# Mutations in a nanobody designed against chorismate pyruvate-lyase

The target is chorismate pyruvate-lyase from Yersinia pestis bv. Antiqua: MFIGDASILKPIQWCATEHPELPADIADWLMELGSMTRRFEQHCQRVHVEPQRECFITRDALGEEAEHLPVSQRYWLREIVLFGDNVPWLLGRTVIPEETLSGPDRALVDLGTLPLGRYLFSGDALTRDYIHVGRQDNLWARRSLLRLSGNPLLLTEVFLPASPLYTHCDSIPK

The starting nanobody, numbered sequentially along its chain: EVQLVESGGGLVQPGGSLTLSCAASGFTFSKYIMAWYRQAPGKKRELVAGITSSGRAFYMDSVKGRFTISRDNAKNSVYLQMNSLRAEDTAVYYCATIKPGVIFGSSDEAVDLWGQGTLVTVSS

Backbone model:
């Protein structure tokens, strides 16, 4: 397990004062309520995931993310790169309070190269409280508060330039 | 003054229909995502449907296919057409604005402003 010195994400500017004007194609992707992995699979022959960091962290390491999650002794951190046909499409960061890792959901710490979405969307127990939109530099990002049987986890996703989200609009990063 | 005012609630038989309206004032309505929530007696308030500033609607599974949300930006109004009503749809229905930067919200934490509510009762 790699315990690195930095997150794979750069700082994200969350839209907070006005609703962003989103091109229709971008809005459609960001509003995806189902599995993003399954959606990406419609645009390539193979999706695969490479974990970059998987470890427990304390609340002090969350920074602003702490405002979205209950207090816990520790949180499972998973950072990944998702590839479509060997091209990087998405950076993912998942923060899970230890209390969410109960019963069968303890399997979340053993995912490795399995996409998170295959686990999360395999049953009826998943809900999504909100999707918040932001930008990492010129790249679109979203953050969702999800719940497994009512227990929260925070998912942050940054859409990389080659992803299908950018194929039809002028919002392609320079 | 910023406010949301719901209307159109009432008593209806199962299988019946109602249209709820929400009139907004005191803010730039056309820039906001609008939503309807409901609260049944003894239950937590829950999302029913929402609509983006551009008119894209989304629905919770319990109402999908039966309810239609729409908006008229010229009239600063949002509507909920409720068809095939069931007893479990009995609730106070609330119009709401969604916090800036949030593009989807099912929980109360996503809401910026609440209306006062309008009662819908589905009973024989």
């Amino acid at each position: 397990m790699f315990i690195g010195d930095a997150s794979i994400l750069k700082p994200i500017q969350w839209c907070a004062t006005e609703h962003p004007e989103l091109p229709a194609d971008i809005a459609d992707w960001l509003m995806e309520l189902g599995s993003m992995t399954r959606r990406f699979e419609q645009h390539c022959q193979r999706v695969h995931v490479e974990p970059q960091r998987e470890c427990f962290i304390t609340r002090d390491a969350l920074g602003e993310e702490a405002e979205h999650l209950p207090v816990s002794q520790r949180y499972w951190l998973r950072e990944i790169v998702l590839f479509g046909d060997n091209v990087p499409w998405l950076l993912g960061r998942t923060v899970i309070p230890e209390e969410t890792l109960s019963g069968p959901d303890r399997a979340l710490v053993d995912l490795g190269t399995l996409p998170l979405g295959r686990y999360l969307f395999s049953g009826d127990a998943l809900t999504r409280d909100y999707i918040h939109v932001g930008r990492q530099d010129n790249l679109w990002a979203r953050r969702s508060l999800l719940r497994l049987s009512g227990n929260p986890l925070l998912l942050t996703e940054v859409f990389l330039p080659a992803s299908p989200l950018y194929t039809h609009c002028d919002s392609i990063p320079k | 003054e910023v406010q949301l005012v719901e209307s159109g609630g009432g008593l209806v038989q199962p299988g019946g229909s109602l249209t709820l309206s929400c009139a907004a004032s005191g803010f730039t309505f056309s820039k906001y995502i609008m939503a309807w929530y409901r609260q049944a007696p003894g239950k937590k308030r829950e999302l029913v449907a929402g609509i983006t500033s551009s008119g894209r609607a989304f629905y919770m599974d319990s109402v999908k296919g039966r309810f239609t949300i729409s908006r008229d930006n010229a009239k600063n109004s949002v509507y909920l057409q409720m068809n095939s009503l069931r007893a479990e749809d009995t609730a106070v229905y609330y119009c709401a604005t969604i916090k800036p930067g949030v593009i989807f919200g099912s929980s109360d934490e996503a809401v910026d402003l609440w209306g006062q509510g309008t009662l819908v009762t589905v009973s024989s």

All structures and outcomes here are computed predictions, untested by experiment.

Mutant 1. The starting design is the template, meaning the best design so far, and it receives I33V and S106T. Binder Ile33 in CDR1 rests against target His19, while Ser106 in CDR3 hydrogen-bonds to the backbone of target Arg128 and Asp129. The mutant underperforms in silico and is dropped. It cannot be placed reliably on the target. A shorter valine may support His19 less well, but this pair alone cannot assign blame.

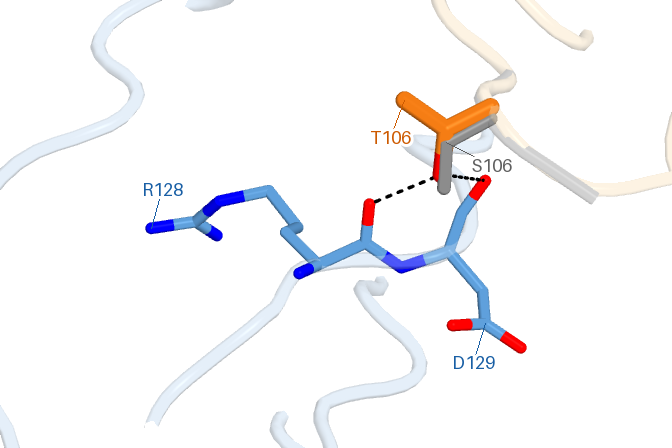
S106T beside target Arg128 and Asp129, with the old side chain in gray, the new one in orange and target residues in blue. Only one of the repeated predictions is pictured each time, with dashes for its possible hydrogen bonds; only those that persist from model to model count as bonds in the text.

Mutant 2. P100H replaces a CDR3 proline lying against target Thr17 and Glu18, and S106K replaces the serine bonded to target Arg128 and Asp129. Together they are predicted to be harmless but no improvement, so the template stays. His100 touches target Thr17 and Pro20, and Lys106 keeps only the main-chain bond to Asp129. Binder Ile33 and Ile98 lose target His19, while new contacts at target Pro20, Glu21 and Ala24 may compensate.

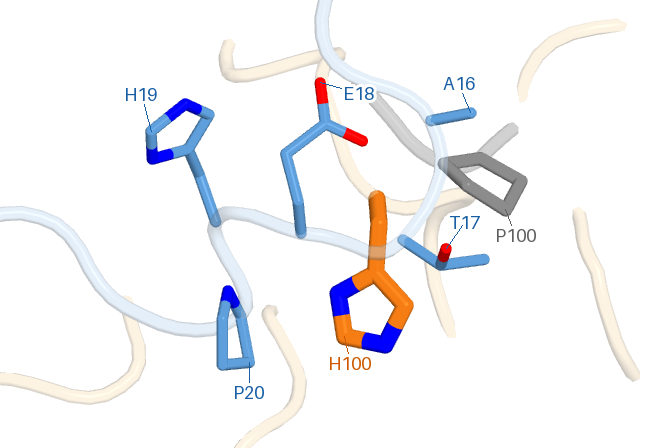
P100H with target Ala16 through Pro20.

Mutant 3. S106T now comes alone, adding a methyl group to the serine that binds the backbone of target Arg128 and Asp129. The mutant matches the template in silico and is not kept. Thr106 retains the bond to Arg128 and the main-chain pairing with Asp129. This tolerance suggests that the trouble in mutant 1 comes from I33V or from the combination.

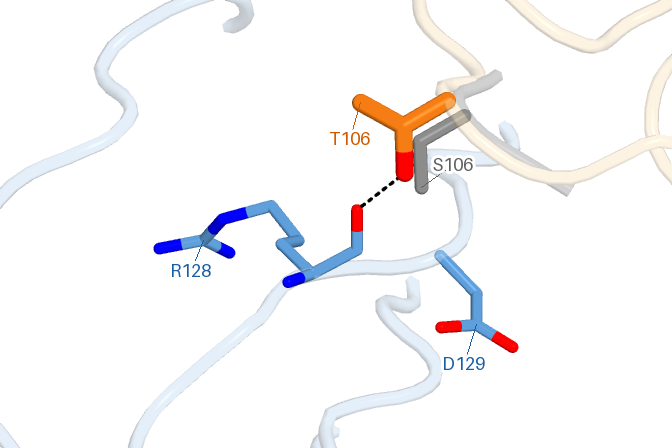
S106T with target Arg128 and Asp129.

Mutant 4. G101R puts a long, charged side chain on the CDR3 glycine whose backbone pairs with target Val133. The result is a far poorer predicted binder, with no dependable binding geometry. Glycine fits tight spaces and adopts backbone angles that other residues resist, and either property could matter where the loop meets the target strand.

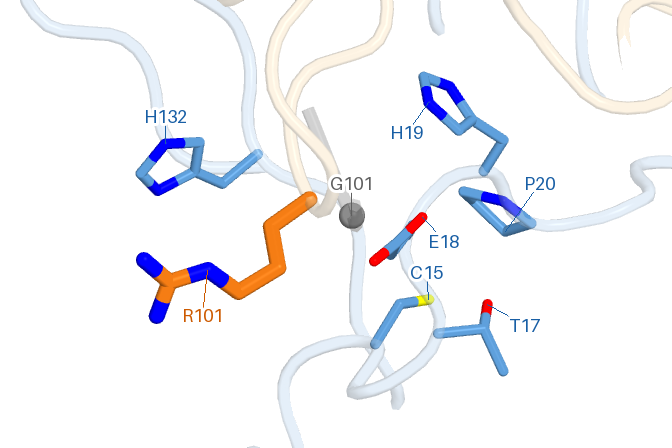
G101R with target Cys15, Thr17 through Pro20, and His132.

Mutant 5. P100N exchanges the proline contacting target Thr17 and Glu18 for a small polar residue. This is predicted to be very harmful, and the nanobody's position becomes uncertain. Lost rigidity is probably not the whole explanation, since histidine is tolerated in mutant 2. A ring may offer a packing surface that asparagine lacks.

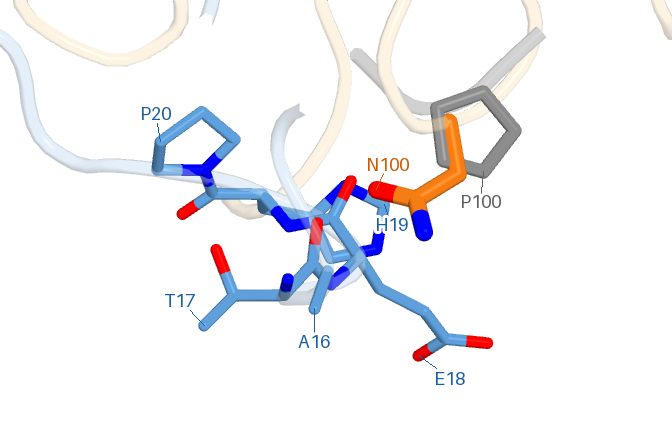
P100N with target Ala16 through Pro20.

Mutant 6. I103V shortens a CDR3 residue that nestles among target Leu30, Met31, Ile131 and Val133 and pairs with the backbone of Ile131. The mutant underperforms badly in silico, leaving no trustworthy contacts to inspect. Valine is only one carbon smaller, so this hydrophobic patch between helix and strand seems to need the full reach of isoleucine.

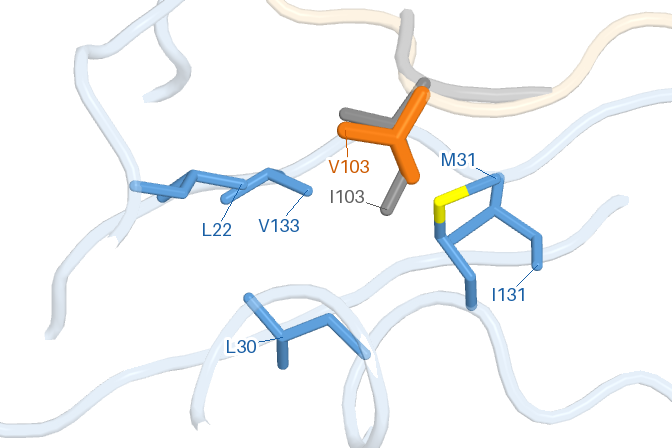
I103V with target Leu22, Leu30, Met31, Ile131 and Val133.

Mutant 7. R56Y is combined with I103V. Binder Arg56 in CDR2 forms a salt bridge with target Asp28, and Ile103 sits in the hydrophobic patch just described. The pair makes a poorer predicted binder than the template. No convincing complex emerges, and because I103V could account for the loss by itself, little can be concluded about tyrosine.

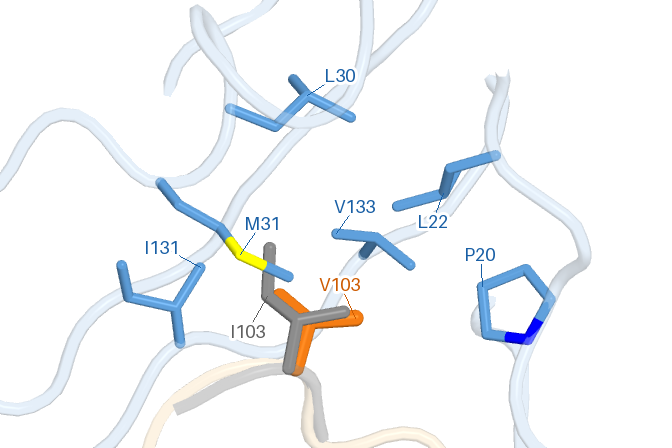
I103V with target Pro20, Leu22, Leu30, Met31, Ile131 and Val133.

Mutant 8. R56S and S106T change the arginine paired with target Asp28 and the serine bonded to target Arg128 and Asp129. In silico, the mutant underperforms. Its placement is too uncertain for contacts to explain why. S106T alone is neutral on this template, so suspicion falls on serine at position 56 or on the combination.

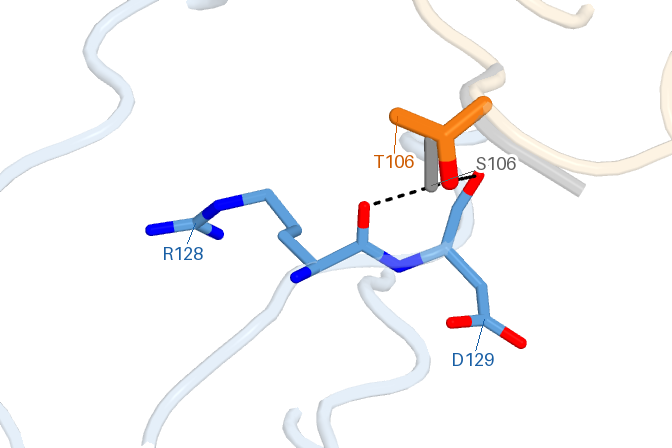
S106T near target Arg128 and Asp129.

Mutant 9. P100R introduces a positive charge where the binder's proline meets target Thr17 and Glu18. The mutation is predicted to be harmful, and the mode of binding is unresolved. Arginine could in principle pair with Glu18, but any such attraction apparently fails to make up for losing a compact ring.

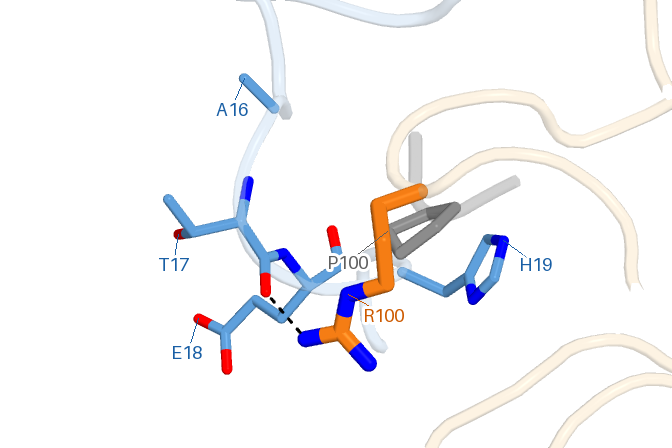
P100R with target Ala16 through His19.

Mutant 10. F104Y and S107Y place two tyrosines in CDR3. Binder Phe104 lies against target Leu33, Arg128, Tyr130 and Ile131 and pairs with the Ile131 backbone, whereas Ser107 only grazes target Asp129. This mutant is a much poorer predicted binder, and its modelled location is unreliable. Burying a hydroxyl at 104 could be costly, as could added bulk at 107, but the two effects cannot be separated.

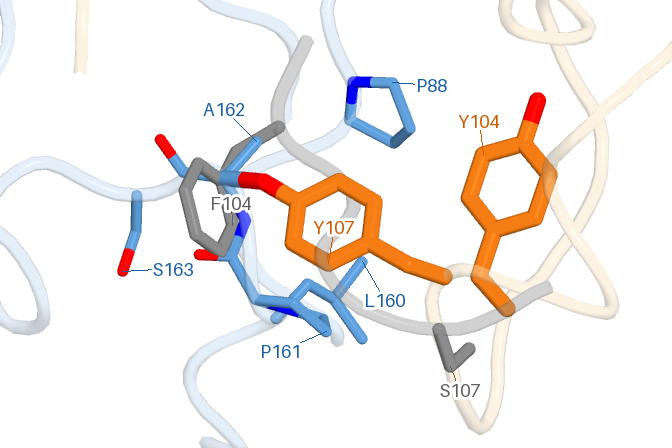
F104Y and S107Y with target Pro88 and Leu160 through Ser163, the old binder laid onto the new pose.

Mutant 11. G101V gives a branched hydrophobic side chain to the glycine paired with target Val133. It is predicted to be severely harmful, so the starting design remains the template. Again the nanobody finds no well-defined seat. That residues as different as valine and arginine both fare badly suggests a need for glycine's small size or backbone freedom.

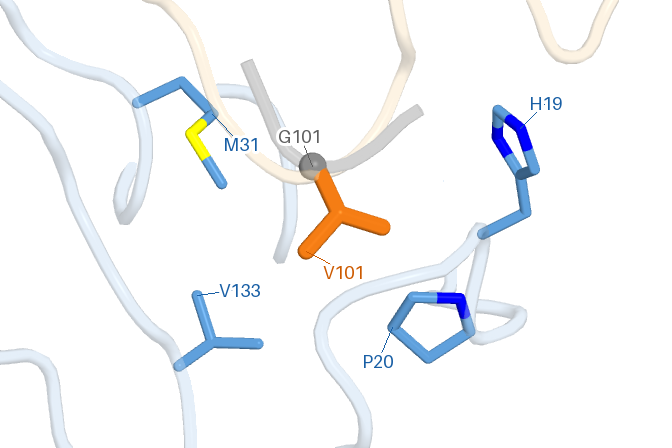
G101V with target His19, Pro20, Met31 and Val133, the old binder laid onto the new pose.

Mutant 12. R56A trims the arginine that bridges to target Asp28, and I98L reshapes a CDR3 residue whose backbone hydrogen-bonds to target His19. The mutant outperforms the template in silico and replaces it. Ala56 lightly brushes target Ala24 and Ala27, Leu98 keeps the His19 bond, and the backbone of binder Lys99 gains a bond to His19 too. The salt bridge is evidently dispensable here. The gain may come from a better fit against the helix, a resettled CDR3, or both.

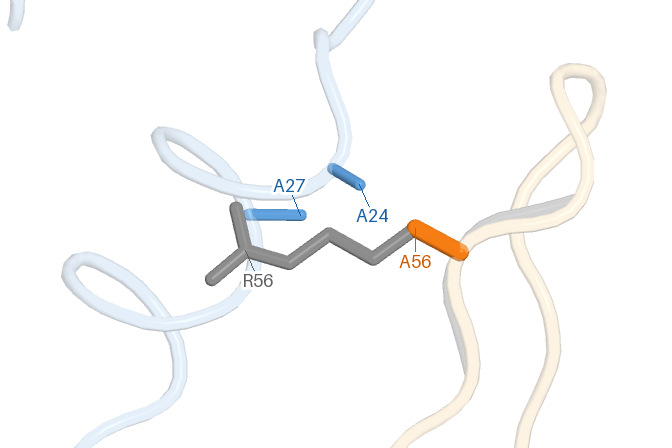
R56A with target Ala24 and Ala27, the old binder laid onto the new pose.

Mutant 13. F58A removes a CDR2 aromatic ring that leans on target Met31. The change is predicted to be helpful and is carried forward. Ala58 makes only glancing contact with target Met31 and Leu33, but binder Ala56 now settles against target Ala27. Removing the ring plausibly lets CDR2 sit closer to the helix, which would mean that a bulky contact can cost more than it contributes.

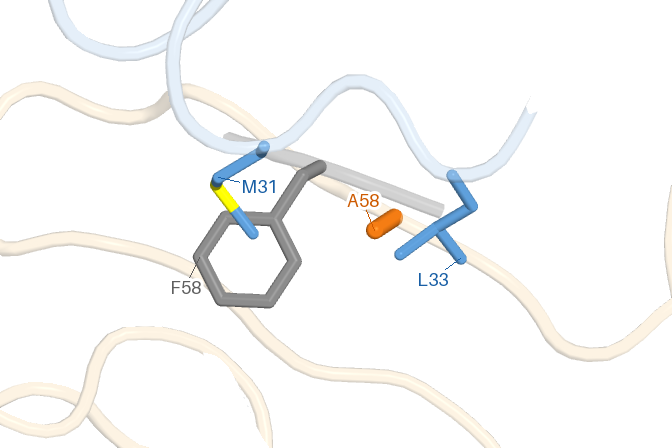
F58A with target Met31 and Leu33.

Mutant 14. T52W puts the largest side chain in place of a CDR2 threonine touching target Met31. Against the updated template, it underperforms by a wide margin in silico. Trp52 still touches Met31, and binder Lys31 gains a salt bridge to target Glu18 and a backbone bond to His19. However, binder Ser54 loses target Leu22 and Ala24, and Ala56 loses target Ala27. The indole probably props CDR2 away from the helix.

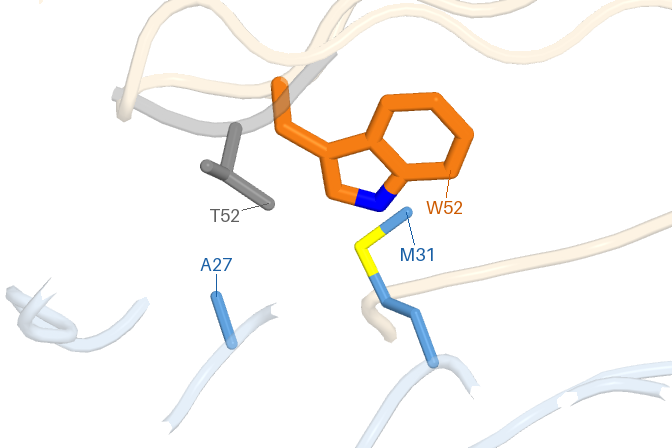
T52W with target Ala27 and Met31.

Mutant 15. P100R is tried on the template carrying R56A, F58A and I98L, where the proline still contacts target Thr17 and Glu18. The mutant is a far poorer predicted binder and has no credible docked arrangement. Arginine fares poorly in both backgrounds, so the preference seems to belong to this part of CDR3 itself.

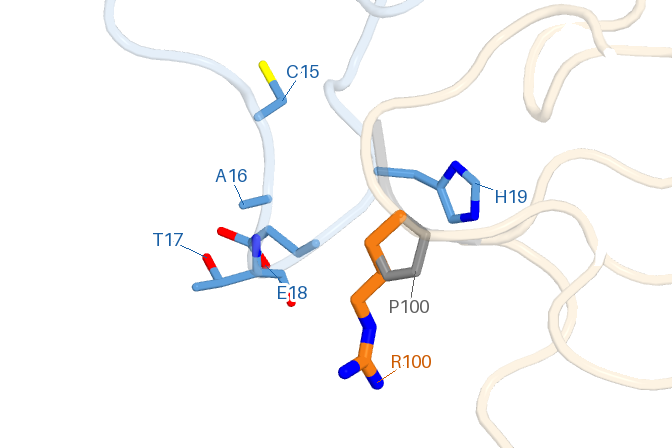
P100R with target Cys15 through His19.

Mutant 16. K99Y replaces a CDR3 lysine that, in the current template, only skims target His19. The mutation is predicted to be harmful and is discarded. Tyr99 engages His19 no more closely. Elsewhere, binder Lys31 gains a salt bridge with target Glu21, and Ser106 loses its side-chain bond to target Asp129. A shift of the loop is possible, but the local contacts do not explain the result.

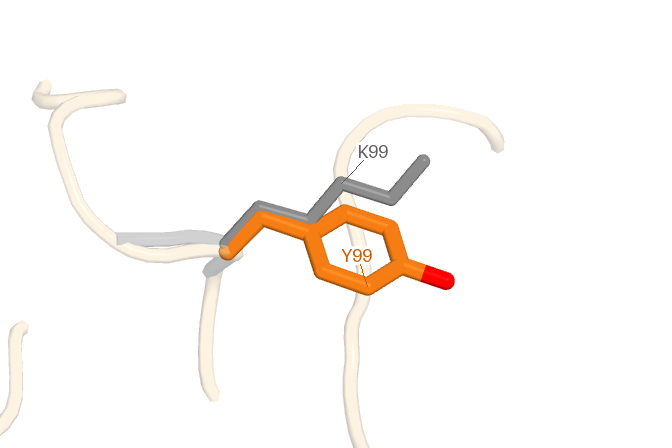
K99Y, with no target residue close enough to be drawn.

Mutant 17. S106T is made on the current template, whose serine hydrogen-bonds to the backbone of target Arg128 and Asp129. This yields a better predicted binder, which becomes the template. Thr106 holds the Asp129 backbone through both its main chain and its hydroxyl, without the bond to Arg128. Its branching may steady the loop. Since the same mutation is neutral in mutant 3, the benefit appears to depend on the mutations adopted since.

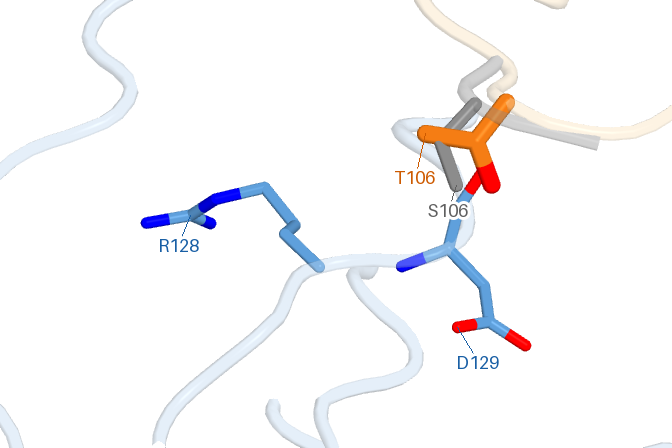
S106T alongside target Arg128 and Asp129.

Mutant 18. T106K swaps that threonine, bonded to the backbone of target Asp129, for a positively charged residue. The mutant underperforms in silico, and threonine stays. Lys106 keeps the main-chain bond but forms no salt bridge. Binder Glu109 comes near the like-charged Asp129, and binder Thr52 and Ser54 lose helix contacts. These changes and the missing hydroxyl probably outweigh new contacts at target Glu18 and Ala24. Lysine is tolerated in mutant 2, so its cost seems to depend on context.

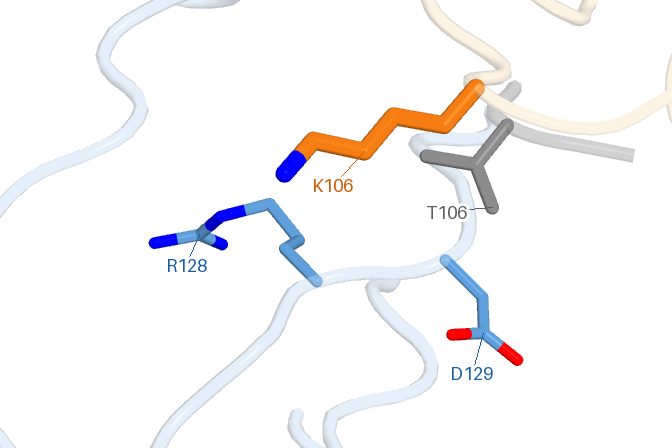
T106K with target Arg128 and Asp129.

The best design overall is mutant 17, which carries R56A, F58A, I98L and S106T. It is a far better predicted binder than the start, although its interface is modelled with only moderate confidence.

Its sequence is: EVQLVESGGGLVQPGGSLTLSCAASGFTFSKYIMAWYRQAPGKKRELVAGITSSGAAAYMDSVKGRFTISRDNAKNSVYLQMNSLRAEDTAVYYCATLKPGVIFGTSDEAVDLWGQGTLVTVSS

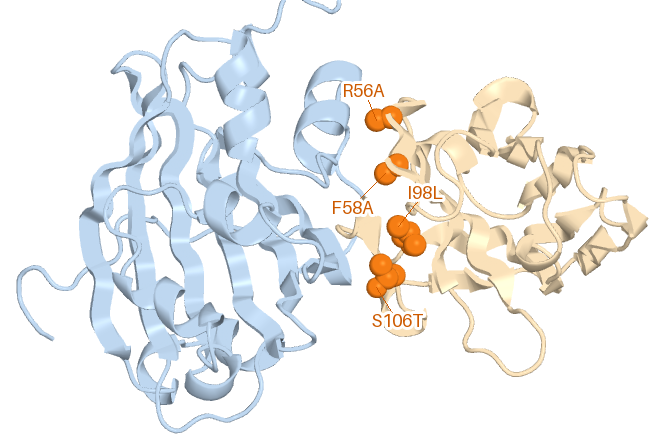
The whole final complex, with the target in pale blue, the binder in pale orange and the side chains that differ from the start as orange spheres.

Against this target, the predictions favor a CDR3 that pairs its backbone with the target strand from Arg128 to Val133. Binder Gly101, Ile103, Phe104 and Thr106 carry that pairing. The preferred side chains are none at 101, a full-length isoleucine for the hydrophobic patch at 103, and a small hydroxyl-bearing one at 106. Phenylalanine is the safer choice at 104, though it is never changed alone.

At the target loop around His19, the favored design uses binder Tyr32, Ile33, the backbone of Leu98 and the ring of Pro100. Along the target helix from Ala24 to Met31, the predictions favor small CDR2 residues (Thr52, Ser54, Ala56 and Ala58), with no need for a salt bridge to Asp28. They disfavor large aromatics at binder positions 52 and 58, tyrosine at 99, asparagine or arginine at 100, replacing Gly101, shortening Ile103, and paired tyrosines at 104 and 107.